# Nanobody mutations against 2-amino-4-hydroxy-6-hydroxymethyldihydropteridine pyrophosphokinase

Target sequence: MTLAYVALGSNLEQPQQQVRAALAALGHLDGATLLRHSSLYRTAPVGYADQPDFINAVALLDTELPPLRLLDALLALEQRFGRQRSFRNAPRVLDLDLLYYDGVFLEEPRLILPHPRMRERAFVMVPLAEIAAGATLPGVGDIAALAADLAGSGVARLDDESNPNKQEQA

Starting nanobody, numbered sequentially along its chain: QVQLQESGGGLVQAGGSLRLSCAASGSILSSYFMGWYRQAPGKQRELVAVIFDDYTNYADSVKGRFTISRDNAKNTVYLQMDSLRPEDTAVYYCNADSVRDPDDDYWGQGTQVTVSS

Computed backbone of the complex, before any changes:
């Protein structure tokens, strides 16, 4: 069993409902257990004046799946959320990104771990710090410090009474 | 084995309303995408609505007229159909599609909805 962090994002049609449902679905994956997750966060889109805000979160999984199998499960789950809208060229309504897999550095065409751009993304690092503030992740760095450097980047925590981490205890 | 039983179909005038129910054996609503599909004669089965946790989605042809909902205590999913049109005439099927195992999905036997003009 190995720890992995997953980022969730949505900005289409009911994005808060989609992210909450995706978190619930992560708890039902075969070969993985959802240990905890961040609050939902609202992020203003960059460079697209009329784009809706994103809803983002980060989840911590305990998994027996190898990294590429976990990636397959996440991709299949994304498709389940989008398949009912259209069968052709539909934009994805949910994004799930594998960020980090403990003890693994991977550089494959389908997957690079740790995620190569997570350190520069406030919509990843701020939610991640909520559930991993005391961590220094090999290949990524000090999570609290990285998130603090990105503070003020338009990422706002949403209050969610159902979130088990809202007291910043994980 | 999961069993799904639809009810609530029937004959209704255009502009009218019906509520379909899908009762499921066992407590599966939290771990299955629950959906309603329909099939008109000579047509392929098409998605009408889907629900999982807080997520709902609808076919464009029914948005604003149909509402999917669930009652976890009764292990039942509903389809409220308002402002019905003759083109909504079809057999409506309940579907349960497992998050855990993509080969683990189930269909009900269907209930006929007929909308007269």
């Amino acid at each position: 069993m190995t720890l992995a962090y997953v980022a969730l994002g949505s900005n289409l049609e009911q994005p808060q409902q989609q992210v909450r449902a995706a978190l619930a679905a992560l708890g039902h994956l075969d070969g993985a257990t959802l240990l905890r997750h961040s609050s939902l966060y609202r992020t203003a889109p960059v460079g697209y004046a009329d784009q809706p805000d994103f809803i983002n979160a980060v989840a911590l999984l305990d998994t027996e799946l190898p990294p590429l199998r976990l990636l397959d499960a996440l991709l299949a789950l994304e498709q389940r959320f989008g398949r009912q809208r259209s069968f052709r060229n539909a934009p994805r309504v949910l994004d799930l990104d594998l960020l980090y897999y403990d003890g693994v550095f991977l550089e494959e065409p389908r997957l690079i771990l740790p995620h190569p751009r997570m350190r520069e993304r406030a919509f990843v690092m701020v939610p991640l710090a909520e559930i991993a503030a005391g961590a220094t992740l090999p290949g990524v760095g000090d999570i609290a410090a990285l998130a603090a450097d990105l503070a003020g980047s338009g990422v706002a925590r949403l209050d969610d009474e159902s979130n088990p981490n809202k007291q910043e205890q994980a | 084995q999961v069993q799904l039983q639809e009810s609530g179909g029937g004959l209704v005038q255009a502009g009218g309303s019906l509520r379909l129910s899908c009762a499921a054996s066992g407590s599966i609503l939290s771990s299955y995408f629950m959906g309603w599909y329909r099939q008109a004669p000579g047509k392929q089965r098409e998605l009408v609505a889907v629900i999982f946790d807080d997520y709902t989605n609808y076919a464009d042809s029914v948005k604003g007229r149909f509402t999917i909902s669930r009652d976890n205590a009764k292990n039942t999913v509903y389809l409220q159909m308002d402002s019905l049109r003759p083109e909504d005439t079809a057999v409506y099927y309940c579907n349960a599609d497992s998050v855990r195992d993509p080969d683990d999905d189930y269909w009900g036997q269907g209930t006929q909805v007929t909308v007269s003009s």

Nothing here is measured: all structures and effects on binding are computational predictions.

## Trial 1

The binder receives tryptophan in place of Tyr55 and aspartate in place of Asn57, both in CDR2, and phenylalanine in place of Arg100 in CDR3. Tyr55 lies against target Gln18 and Phe81, hydrogen-bonding to the latter's backbone; Asn57 grazes target Glu13, and Arg100 forms a salt bridge with target Asp30.

In predicted binding, the variant underperforms the starting design, which remains the current lead. Trp55 spreads onto target Gln17, Ala21 and Arg85 without the hydrogen bond. Asp57 pairs with target Arg85 but approaches the like-charged Glu13. Phe100 trades the salt bridge for target Ala25, Leu29, Ala73 and Leu77, while binder Val99 loses target Ala25 and His28. These costs may outweigh the added packing.

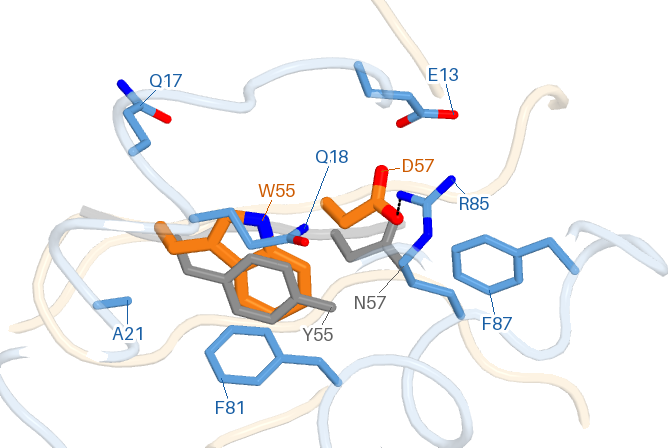
Trp55 and Asp57 with target Glu13, Gln18, Phe81 and Arg85; old side chains are gray, new ones orange and target residues blue. Only one of the repeated predictions is pictured each time, with dashes for its possible hydrogen bonds; a bond that most other predictions lack is treated as absent in the text.

## Trial 2

CDR2 takes methionine in place of both Phe52 and Asp53, leucine in place of Asp54 and glutamine in place of Thr56. Phe52 and Asp53 cover the target's helical Ala21 and Ala24, with Phe52 also reaching Ala25. Asp54 meets target Gln17, and Thr56 brushes Gln14.

Predicted binding is impaired, and the mutations are dropped. The variant cannot be placed reliably, so contacts offer no explanation.

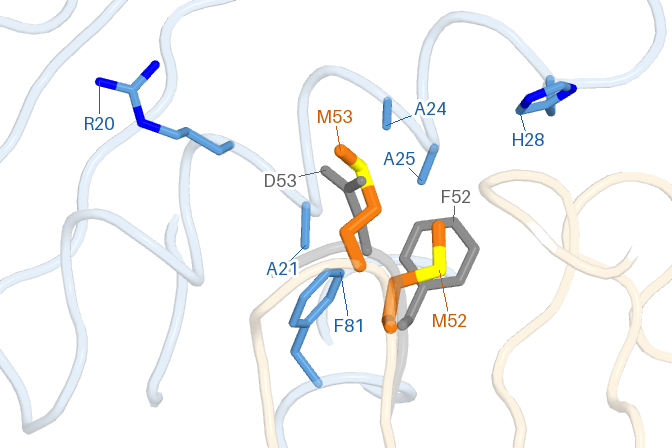
Met52 and Met53 with target Ala21, Ala24 and Ala25.

## Trial 3

The mutations are glutamine in place of Phe33 in CDR1, methionine in place of Tyr55, tyrosine in place of Asn57 and isoleucine in place of Asp97 in CDR3. Phe33 and Tyr55 both touch target Phe81, Asn57 skims Glu13, and Asp97 pairs with target Arg80 and Arg83.

Modelled affinity is far lower than the current lead's, and the variant is discarded. Its pose is uncertain, but losing the rings around target Phe81 and the acid facing the arginines could both be costly.

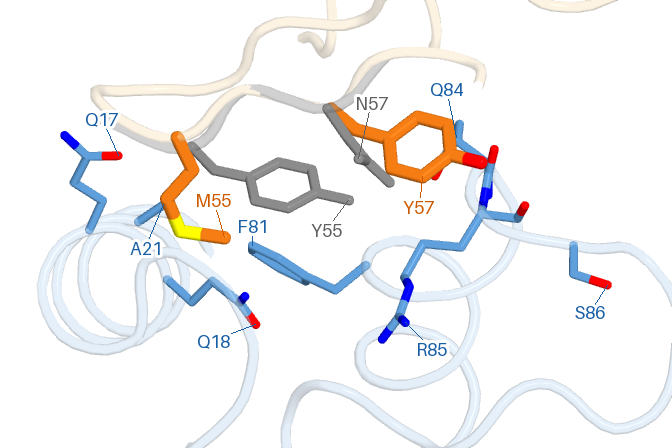
Met55 and Tyr57, laid onto the earlier design's pose, with target Gln18, Phe81 and Arg85.

## Trial 4

The binder gains tyrosine in place of Asp54, which contacts target Gln17, and glutamate in place of Tyr55, which rests on target Gln18 and Phe81.

The pair pushes predicted binding sharply downward and is not kept. No dependable pose emerges; a carboxylate is plausibly a poor partner for target Phe81, though Tyr54 may also contribute.

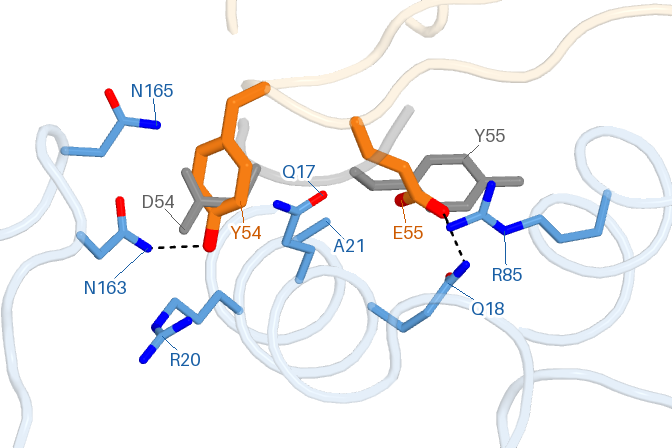
Tyr54 and Glu55 with target Gln17, Gln18 and Arg20.

## Trial 5

This trial puts arginine in place of Asp53, lysine in place of Asn57 and glutamate in place of Arg100. The original residues meet target Ala21 and Ala24, Glu13 (lightly), and Asp30, respectively.

Carrying these mutations, the nanobody is predicted to bind much more weakly, so the current lead stands. The binding mode is unresolved, although repulsion between Glu100 and target Asp30 is one possible cause.

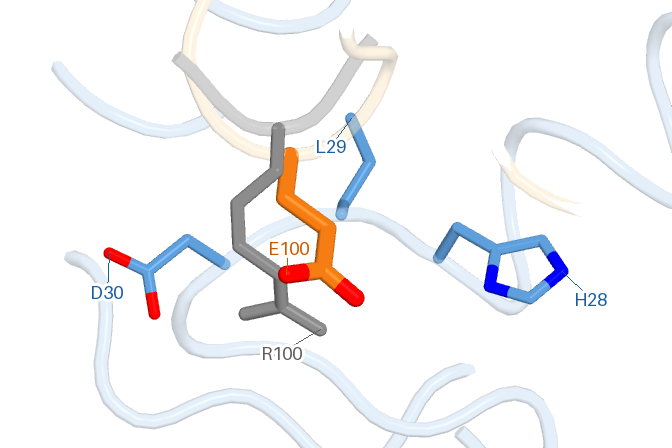
Glu100 with target His28, Leu29 and Asp30.

## Trial 6

CDR2 receives methionine in place of Phe52, valine in place of Asp54 and tryptophan in place of Tyr55. The outgoing residues contact the target's alanine patch, Gln17, and Gln18 with Phe81, respectively.

The variant outperforms the current lead in predicted binding and replaces it. The pose shifts: Met52 touches target Ala21, Ala25 and Phe81, Val54 keeps Gln17, and Trp55 spans Gln17, Gln18 and Phe81. A less polar loop may suit this surface. However, Met52 and Trp55 each appear in an earlier, less favorable variant, so the gain belongs to the combination.

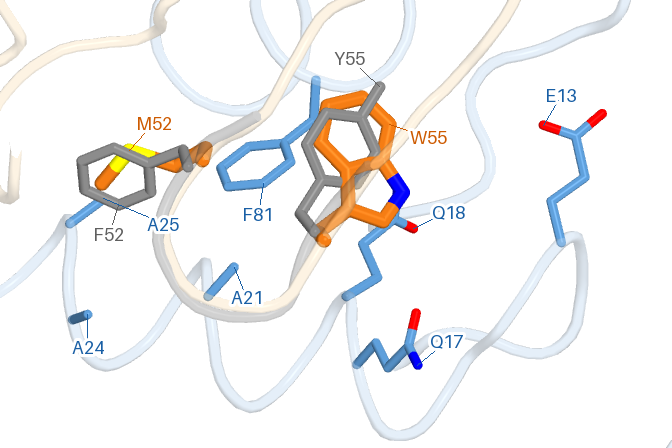
Met52 and Trp55 with target Gln17, Gln18, Ala21, Ala25 and Phe81.

## Trial 7

CDR3 takes serine in place of Asp97, the salt-bridge partner of target Arg80, and glutamate in place of Val99, which sits against target Ala25 and His28. Both also make backbone hydrogen bonds with Arg80.

Computed binding is severely impaired, and neither mutation is retained. No trustworthy pose results, but the pair probably removes charge where it is useful and adds it where nonpolar packing fits.

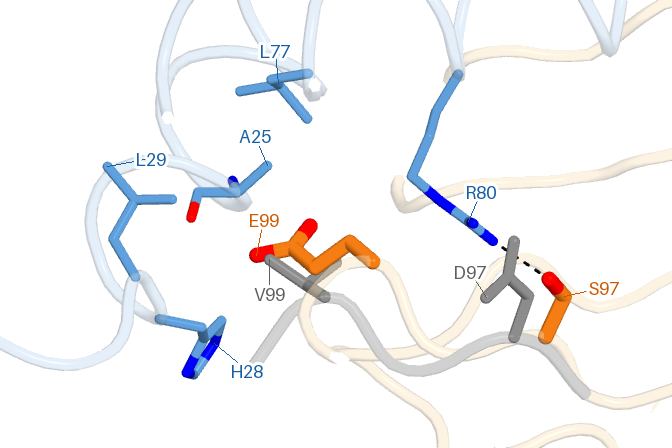
Ser97 and Glu99 with target Ala25, His28 and Arg80.

## Trial 8

The binder has leucine in place of Val54, beside target Gln17, and glutamine in place of Ser98, which makes a backbone hydrogen bond with target Arg80.

Predicted affinity is much lower than that of the current lead, which stays. Both side chains grow, so crowding is conceivable, but the pose is too uncertain to show it.

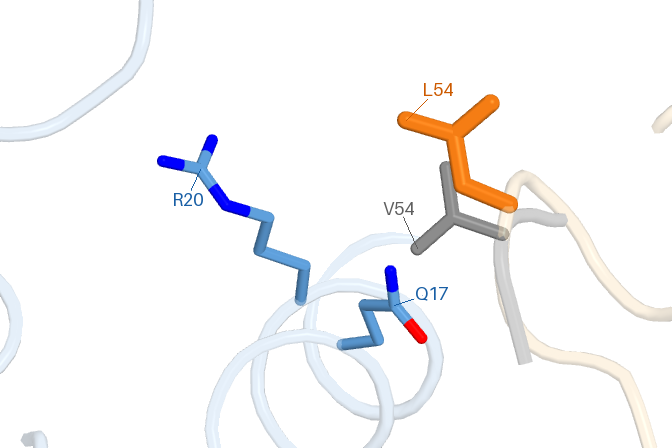
Leu54 with target Gln17 and Arg20.

## Trial 9

CDR3 receives tryptophan in place of both Ser98 and Pro102. Ser98 has its backbone hydrogen bond with target Arg80, which Pro102 only brushes.

The mutations drive modelled binding steeply downward and are abandoned. No convincing complex is predicted. The bulky rings may not fit beside target Arg80, or losing proline may loosen the loop.

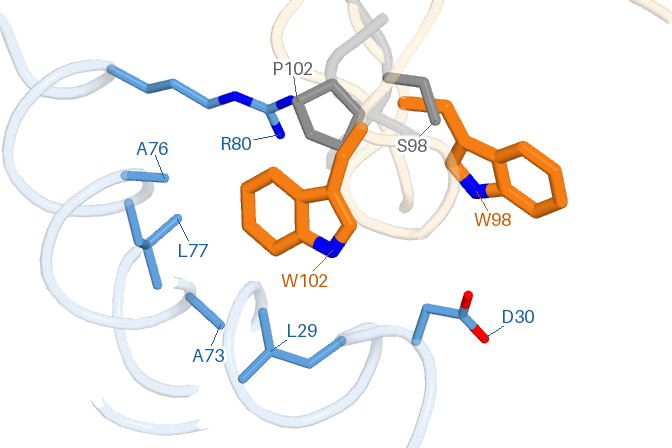
Trp98 and Trp102 with target Ala76, Leu77 and Arg80.

## Trial 10

CDR2 takes glutamine in place of Val50, which touches target Gln84, and tyrosine in place of Met52, which contacts target Ala21, Ala25 and Phe81.

With this pair, the nanobody is expected to bind more strongly and becomes the current lead. Tyr52 covers target Ala21, Ala24 and Ala25, while Gln50 merely grazes Gln84 and binder Trp55 loses target Gln17. The small alanines plausibly let a flat ring lie close to the helix, although neither mutation is tested alone.

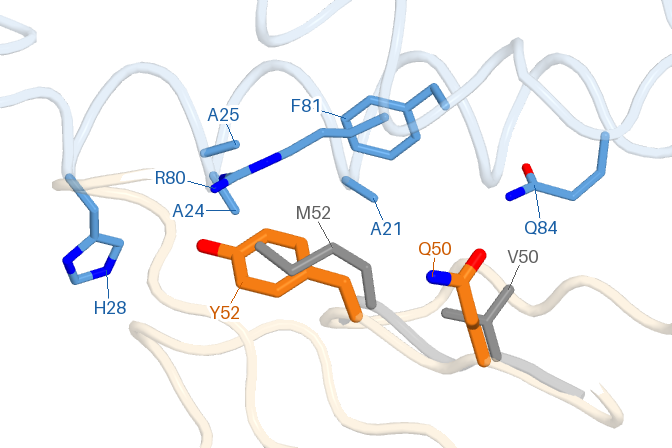
Gln50 and Tyr52 with target Ala21, Ala24, Ala25 and Gln84.

## Trial 11

The mutations are threonine in place of Ser31 in CDR1, tyrosine in place of Trp55, and, in CDR3, arginine in place of Asp101 and glutamate in place of Asp105. Ser31 touches target His28 and Trp55 touches Gln18 and Phe81; neither aspartate has a steady partner.

The variant's predicted binding surpasses the current lead's, and all the mutations carry forward. Thr31 and Tyr55 preserve the packing, and Tyr55 hydrogen-bonds to the backbone of target Gly82. Arg101 forms a salt bridge with target Asp30 and a backbone hydrogen bond with Arg80, while Glu105 pairs with target Arg83.

Elsewhere, binder Tyr37 and Leu47 engage target Arg83 and Gln50 bonds to the backbone of target Arg80, though binder Ser30 loses its backbone hydrogen bond with His28. Better charge matching probably contributes to the gain.

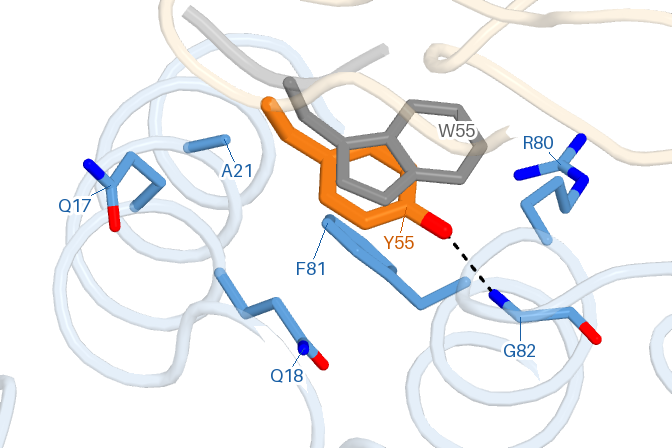
Tyr55 with target Gln18, Phe81 and Gly82.

## Trial 12

The binder receives valine in place of Gln50, lysine in place of Asn57 and glutamate in place of Asp97. Gln50 bonds to target Arg80's backbone and leans on Arg83, Asn57 skims target Gly82 and Arg83, and Asp97 pairs with both arginines.

Predicted binding is greatly impaired, leaving the current lead in place. With no reliable pose, the causes are conjectural: Val50 cannot supply glutamine's hydrogen bond, Lys57 may repel target Arg83, and Glu97 may be too long.

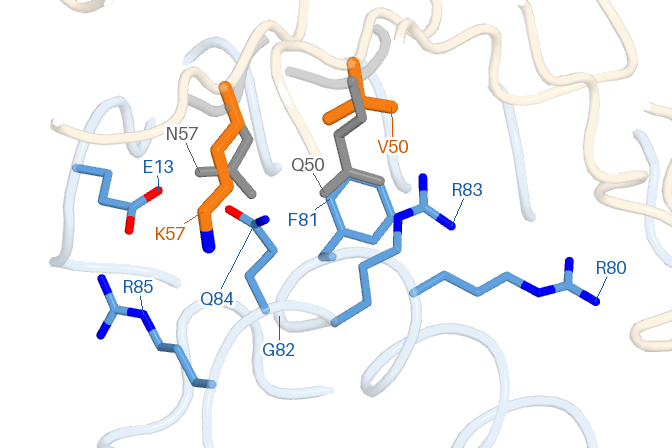
Val50 and Lys57 with target Arg80, Gly82 and Arg83.

## Trial 13

This trial puts phenylalanine in place of Tyr55, lysine in place of Arg101 and aspartate in place of Glu105. The existing residues bond to the target's Gly82 backbone, Asp30 and Arg80, and Arg83, respectively.

Computed affinity is lower than the current lead's, and the variant is set aside. Phe55 still rests on target Gln18 and Phe81 but lacks the hydrogen bond. Lys101 loses target Asp30 and only skims Arg80, and Asp105 has no lasting contact. Since the charges are preserved, reach and hydrogen-bonding geometry probably matter too.

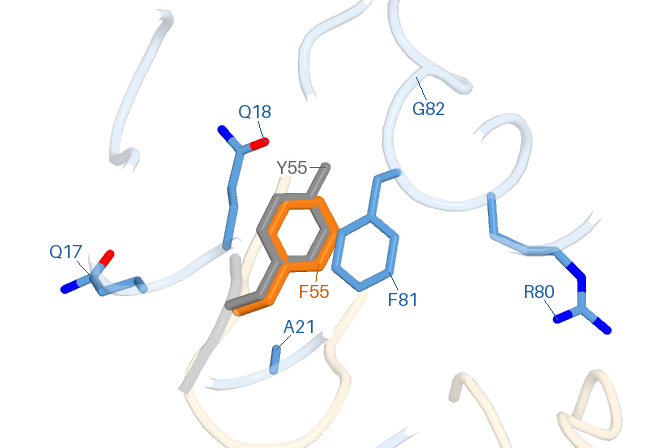
Phe55 with target Gln18, Phe81 and Gly82.

## Trial 14

The binder takes glycine in place of Asp53, tyrosine in place of Val54, asparagine in place of Tyr55 and leucine in place of Ser98. The CDR2 residues cover target Ala21, Ala24, Gln17, Gln18 and Phe81, while Ser98 bonds to Arg80.

The set pushes predicted binding far downward and is dropped. The pose is indeterminate, but as with Met55 and Glu55, the decline accompanies loss of the ring facing target Phe81.

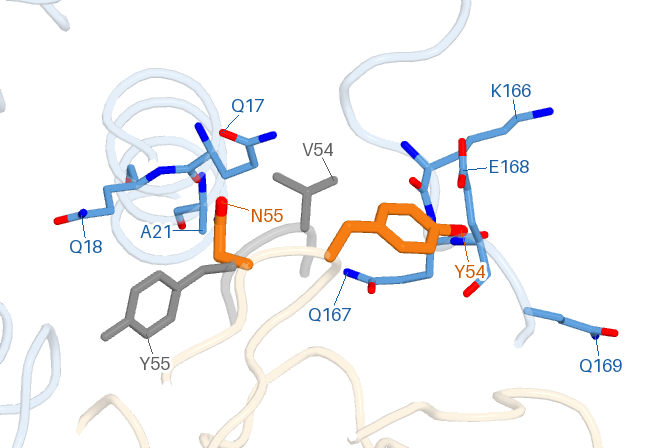
Tyr54 and Asn55, laid onto the earlier design's pose, with target Gln17, Gln18 and Ala21.

## Trial 15

The mutations are leucine in place of Phe33, which lies against target Leu77, Arg80 and Phe81, and asparagine in place of Val99, which meets target Ala25 and His28.

Carrying both, the nanobody is predicted to be a far weaker binder, and the current lead stays. The pose is unresolved; leucine may cover less of the surface, and asparagine may be too polar for its site.

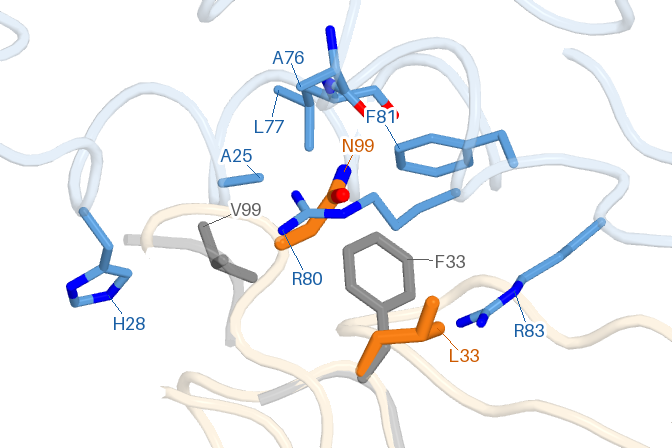
Leu33 and Asn99, laid onto the earlier design's pose, with target Ala25, His28, Leu77, Arg80 and Phe81.

## The resulting design

The best design comes from trial 11. It has a confidently modelled interface and far better predicted binding than the starting nanobody, from which it differs by Thr31, Gln50, Tyr52, Val54, Arg101 and Glu105.

Final sequence: QVQLQESGGGLVQAGGSLRLSCAASGSILSTYFMGWYRQAPGKQRELVAQIYDVYTNYADSVKGRFTISRDNAKNTVYLQMDSLRPEDTAVYYCNADSVRRPDDEYWGQGTQVTVSS

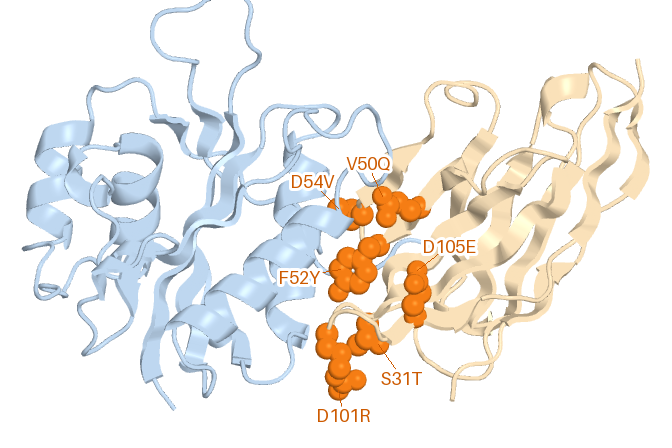
The final complex, with the target pale blue, the binder pale orange and side chains that differ from the start as orange spheres.

## What the predictions favor

Because mutations are always tested in groups, preferences at individual positions are inferences. The predictions favor aromatic binder residues at 33 and 55 around target Phe81, with Tyr55 also bonding to the target backbone. Along the target helix, they favor tyrosine at 52 over the alanines, and compact valines at 54 beside Gln17 and at 99 against Ala25 and His28.

Around this packing, they favor matched charges with suitable reach: binder Asp97 toward target Arg80 and Arg83, Glu105 toward Arg83, and Arg101 toward Asp30, which binder Arg100 also contacts. Binder Gln50 and the small Ser98 add hydrogen bonds with target Arg80.

They disfavor variants that remove the ring at 33 or 55, replace Asp97, enlarge Ser98, make position 99 polar, or bring a like charge near target Glu13, Asp30 or Arg83.